A tryptophan, its broad indole ring set on a helix, was the most distinctive residue of our site. It belonged to the target, biogenesis of lysosome-related organelles complex 1 subunit 1, from jawed vertebrates.

Here was the target sequence: MLSRLLKEHQAKQNERKELQEKRRREAIAAATCLTEALVDHLNVGVAQAYVNQRKLDHEVKTLQVQATQFAKQTGQWIGMVENFNQALKEIGDVENWARSIELDMRTIATALEYVYKGQLQSAPS

And here was the starting design, a 75-residue minibinder with two main helices: SDDDADIIEEIIERIERLEKKMEKFIEKLKGRIENDDDGDDGEALERALRKLLKIRFVVVNIIEILLSLISSSSS

However plausible they sound, all the structures and binding effects here were predicted, not measured. A script chose each change and applied it to the running best. At first that meant the starting design, which could not be placed on the target with confidence.

## Step 1: I55R

I55R put a long, charged side chain on the binder's second helix, replacing an isoleucine with no established contacts. For this variant, binding to the target probably deteriorated. The placement stayed uncertain, so contacts could not tell us why.

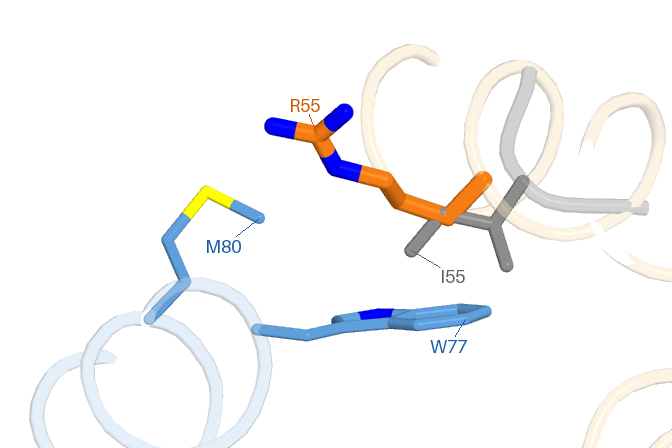
I55R near target W77 and M80, with the old binder laid onto the new pose, the old side chain gray, the new one orange and target residues blue. The close-ups each come from a single predicted structure, whose polar contacts are dashed; the description keeps to bonds found in a majority of the models.

## Step 2: F25I+L52W

F25I+L52W removed a ring from the first helix and added a larger one to the second. Neither old residue had known partners. The predicted effect on binding was a decrease, with no dependable structure to explain it.

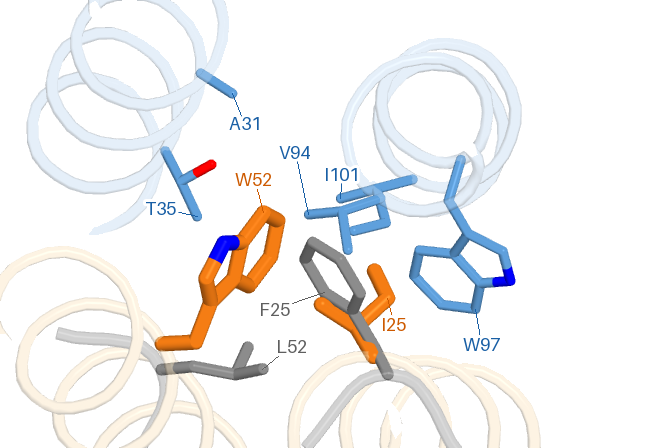
F25I+L52W with target A31, T35, V94, W97 and I101, the old binder laid onto the new pose.

## Step 3: L18T+L52F

L18T+L52F made a first-helix leucine small and polar and a second-helix leucine aromatic, both in unknown surroundings. The computed result was weaker binding. Again no reliable complex emerged, and neither change could be blamed alone.

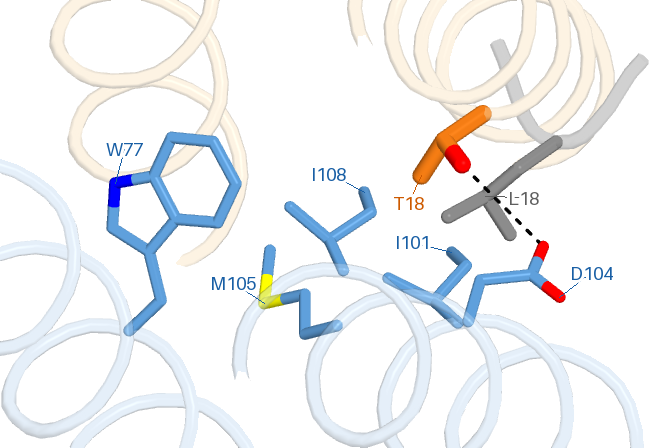
L18T among target W77, I101, D104, M105 and I108.

## Step 4: F25Y+K28N+R32N+I55Q

On the first helix, F25Y added a hydroxyl and K28N+R32N removed positive charges, while I55Q made the second helix more polar. The old contacts were unresolved. For this variant, binding was expected to deteriorate, and the individual effects could not be separated.

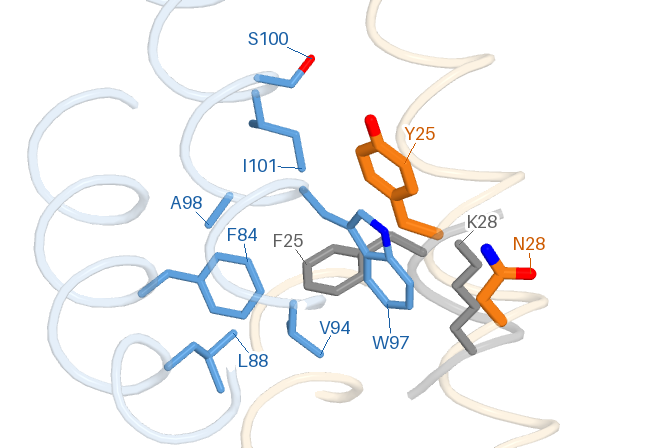
F25Y+K28N with target residues including F84, L88, W97 and I101.

## Step 5: L18I

L18I kept this first-helix position hydrophobic but moved its branch nearer the backbone. Predicted binding decreased. Isoleucine suits helices less well than leucine, which may have mattered, but there were no trustworthy contacts before or after.

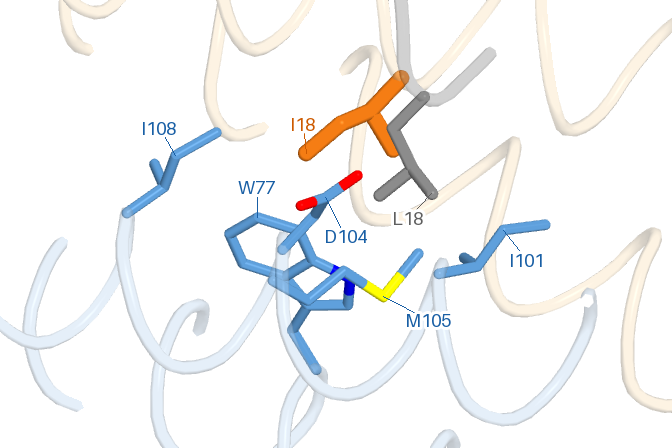
L18I beside target W77, I101, D104, M105 and I108.

## Step 6: K21S

K21S shortened a first-helix lysine, its partners still undefined, to a neutral serine. Binding was computed to be weaker. Lost charge or reach might have been responsible, though the pose remained too uncertain to say.

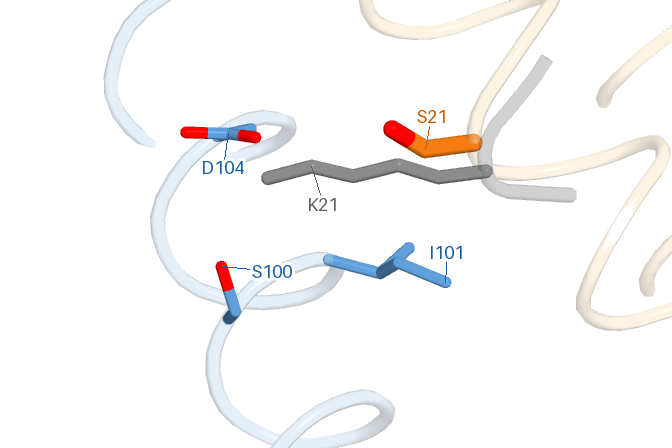
K21S near target S100, I101 and D104.

## Step 7: L52E+S68K

L52E+S68K put charges at second-helix positions with no settled contacts. For this variant, binding deteriorated in the prediction, without a clear structural reason. The starting design remained the running best.

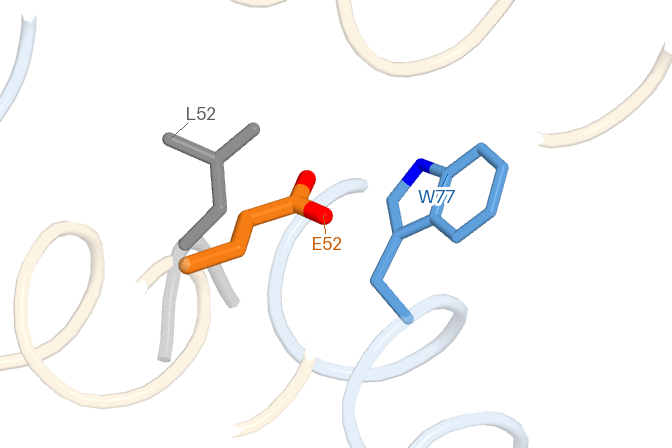
L52E and target W77, with the old binder overlaid on the new pose.

## Step 8: K51I+S72T

K51I+S72T exchanged a second-helix lysine for a hydrophobic residue and added a methyl group near that helix's end. Neither old residue had an assignable partner. The predicted effect was an increase in binding, and both changes were carried forward.

Now the binder had a credible pose. Its I51 lay against target M80, N83 and F84, while its T72 made no lasting contact. A hydrocarbon plausibly suited that largely nonpolar patch better than a charge, although K51I was never tried alone.

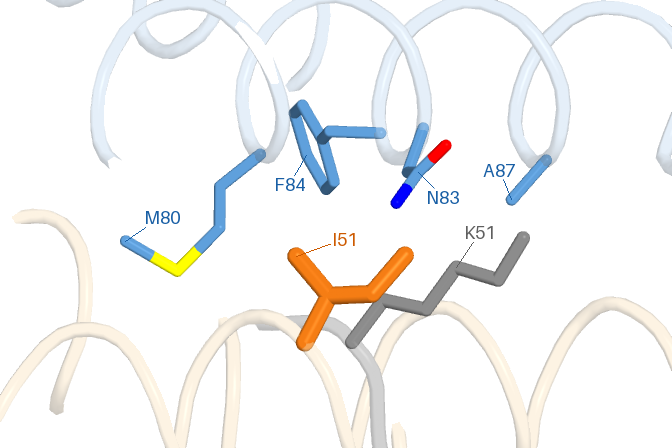
K51I with target M80, N83, F84 and A87.

## Step 9: K54Q

K54Q neutralized a second-helix lysine that only grazed target M80. The computation gave tighter binding, and this became the running best. The glutamine grazed M80 too, so contacts did not explain the gain. Perhaps a neutral group was easier to accommodate beside the nonpolar patch.

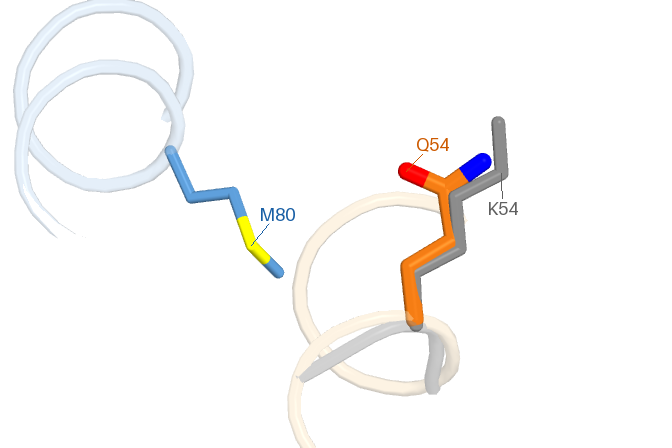
K54Q beside target M80.

## Step 10: L18K+I62F

L18K+I62F altered both helices. Binder L18 had nestled among target W77, I101, M105 and I108, and binder I62 against target Q73, W77 and L112. For this variant, predicted binding deteriorated sharply, and the pose became unreliable. Burying a charge was a likely cost, but the larger ring could also have crowded the interface.

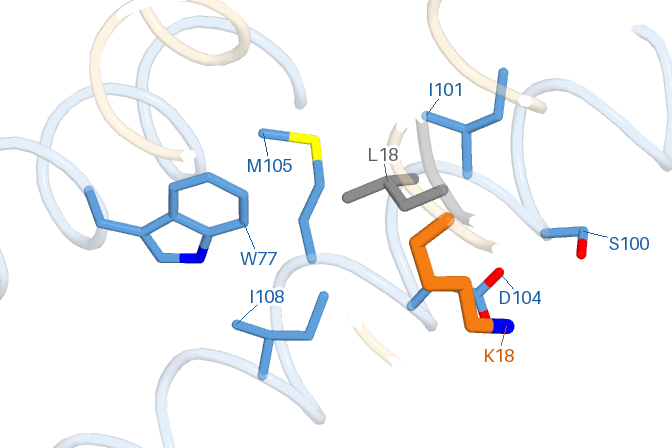
L18K, laid onto the earlier pose, with target residues including W77, I101, M105 and I108.

## Step 11: K21Y+F25D

K21Y+F25D changed neighbors on the first helix. Binder K21 had formed a salt bridge with target D104, hydrogen-bonded to S100 and touched I101. Binder F25 had rested on target F84, W97, A98 and I101. The prediction was a large decrease in binding, with no dependable placement. Losing the salt bridge and offering a carboxylate to a hydrophobic surface could both have contributed.

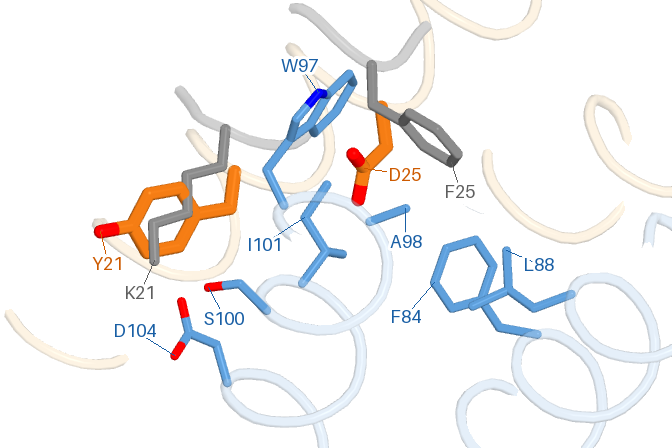
K21Y+F25D, laid onto the earlier pose, with target residues including F84, W97, S100, I101 and D104.

## Step 12: I65R

I65R replaced a second-helix isoleucine that leaned on target Q69 and F70. Computed binding was far weaker, and the binder could no longer be placed reliably. The target's phenylalanine ring probably needed compact, nonpolar cover that arginine could not supply.

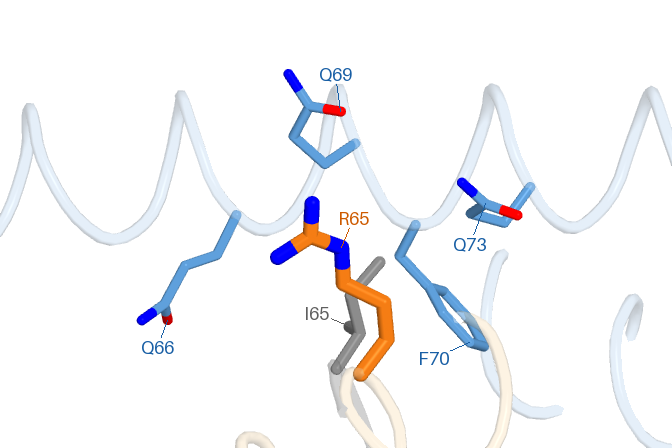
I65R near target Q66, Q69, F70 and Q73.

## Step 13: D3E+R14M+F25Y+V59S

Next came D3E+R14M+F25Y+V59S. On the binder's first helix, D3 had no steady partner, R14 touched target I108, and F25 sat on target F84, W97, A98 and I101. On the second, V59 touched target W77. For this variant, predicted binding improved, and all the changes were kept.

Binder E3 stayed free and M14 still met target I108. Binder Y25 kept the ring's contacts, reached target L88 and hydrogen-bonded to D93, while binder S59 hydrogen-bonded to target W77. Elsewhere, binder M22, Q54 and I55 gained packing against target M105, M80 and V81, respectively. The new hydroxyls may have helped, but no single change could claim the credit.

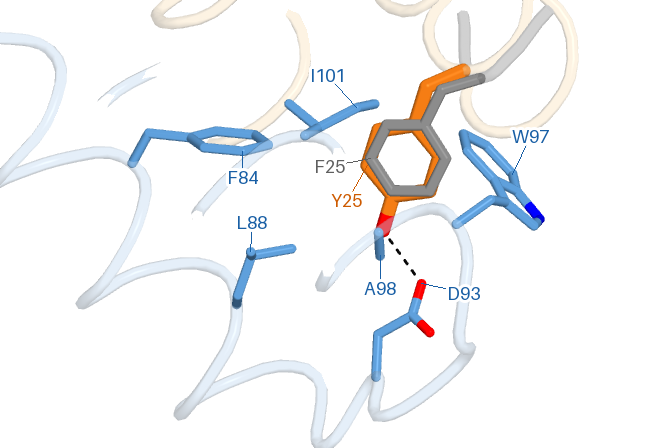
F25Y among target F84, L88, D93, W97, A98 and I101.

## Step 14: A44K

A44K lengthened a second-helix alanine that brushed target E90 and I91. The predicted effect on binding was essentially none, so alanine stayed. The lysine lay against target E90 without forming a salt bridge, which may be why it added little.

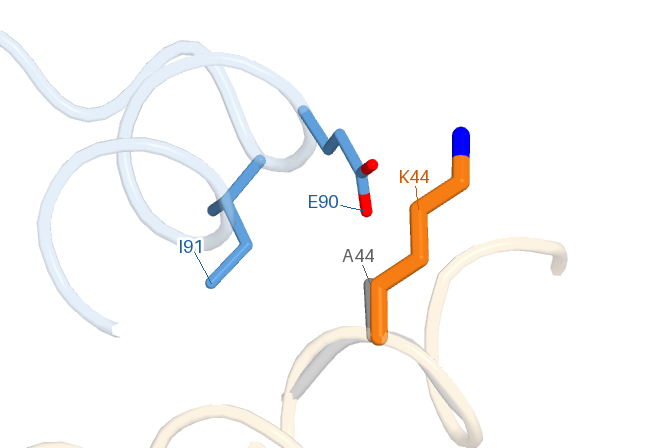
A44K beside target E90 and I91.

## Step 15: S59N

S59N enlarged the second-helix serine that hydrogen-bonded to target W77. The computed outcome was weaker binding, and serine was retained. Asparagine also bonded to W77, but binder I55 lost contact with target V81 and F84, and binder N61 lost its hydrogen bond to target Q73. The longer amide may have shifted the surrounding packing.

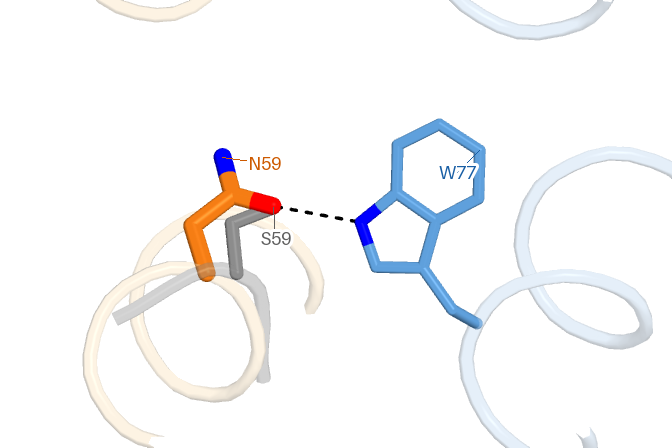
S59N and target W77, with the old binder laid onto the new pose.

## Step 16: V58I

V58I added a carbon to a second-helix valine touching target Q73, W77 and M80. For this variant, modelled binding persisted about unchanged, and valine stayed. Isoleucine kept target Q73 and W77 but traded M80 for Q76, apparently an even exchange.

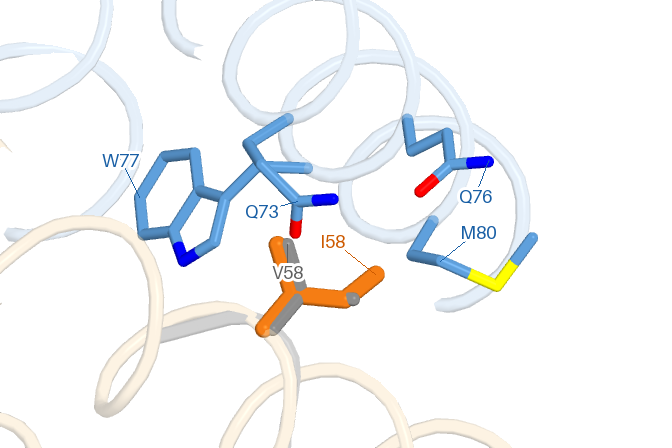
V58I with target Q73, Q76, W77 and M80.

## Step 17: I55V

I55V trimmed a second-helix isoleucine lodged against target W77, M80, V81, F84 and M105. Predicted binding increased, and the change was kept.

Valine retained only target W77, M80 and M105. Binder M22 switched from target M105 to I101, and binder Y25 let go of target F84 and L88. Meanwhile, binder R32 and D41 gained hydrogen bonds to the backbone of target D93 and G92, respectively. The smaller side chain may have let the binder settle toward that loop.

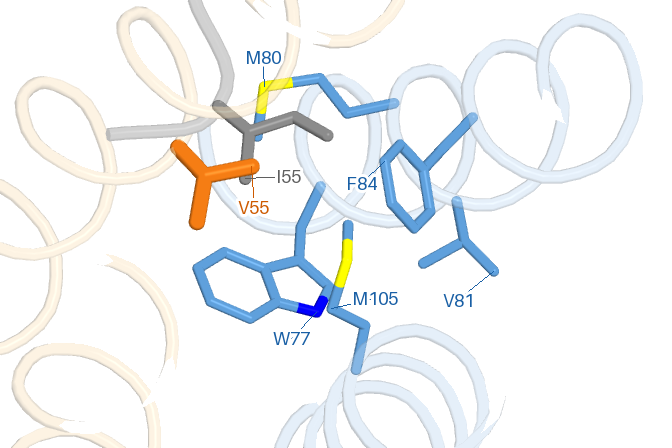
I55V among target W77, M80, V81, F84 and M105.

## What the predictions favored

The best design overall carried D3E+R14M+F25Y+K51I+K54Q+I55V+V59S+S72T. It had a confidently modelled interface and was predicted to bind far better than the start.

Its sequence was: SDEDADIIEEIIEMIERLEKKMEKYIEKLKGRIENDDDGDDGEALERALRILLQVRFVSVNIIEILLSLISTSSS

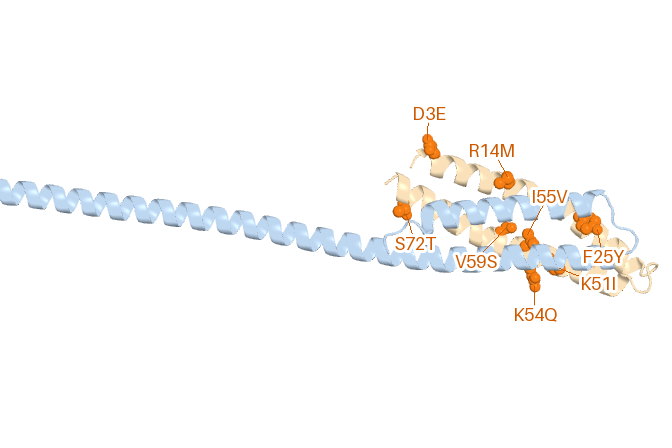
The final complex, with the target pale blue, the binder pale orange and side chains that differ from the start as orange spheres.

So what did this target want? The predictions favored a hydrophobic face spanning both binder helices. On the first, L18 met target W77, I101, M105 and I108, and an aromatic ring at 25 covered target W97 and I101. On the second, aliphatic residues at 51, 55, 58, 62 and 65 followed the target helix from F84 past M80 and W77 to F70. Beside target W77, small side chains did well: valine over isoleucine at binder 55, and serine over asparagine at 59.

Polar binder residues bordered that face, with K21, K28 and R47 pairing with target D104, E95 and E90, respectively, and binder R32 and D41 holding the target's loop backbone. Of these, only K21 was changed alone. At binder 54, neutral glutamine was preferred to lysine.

The predictions argued against arginine at binder 55 or 65, isoleucine at 18 and serine at 21, and, from combined changes only, against charges at 18, 25 or 52. Extra bulk at 44 or 58 brought no predicted benefit.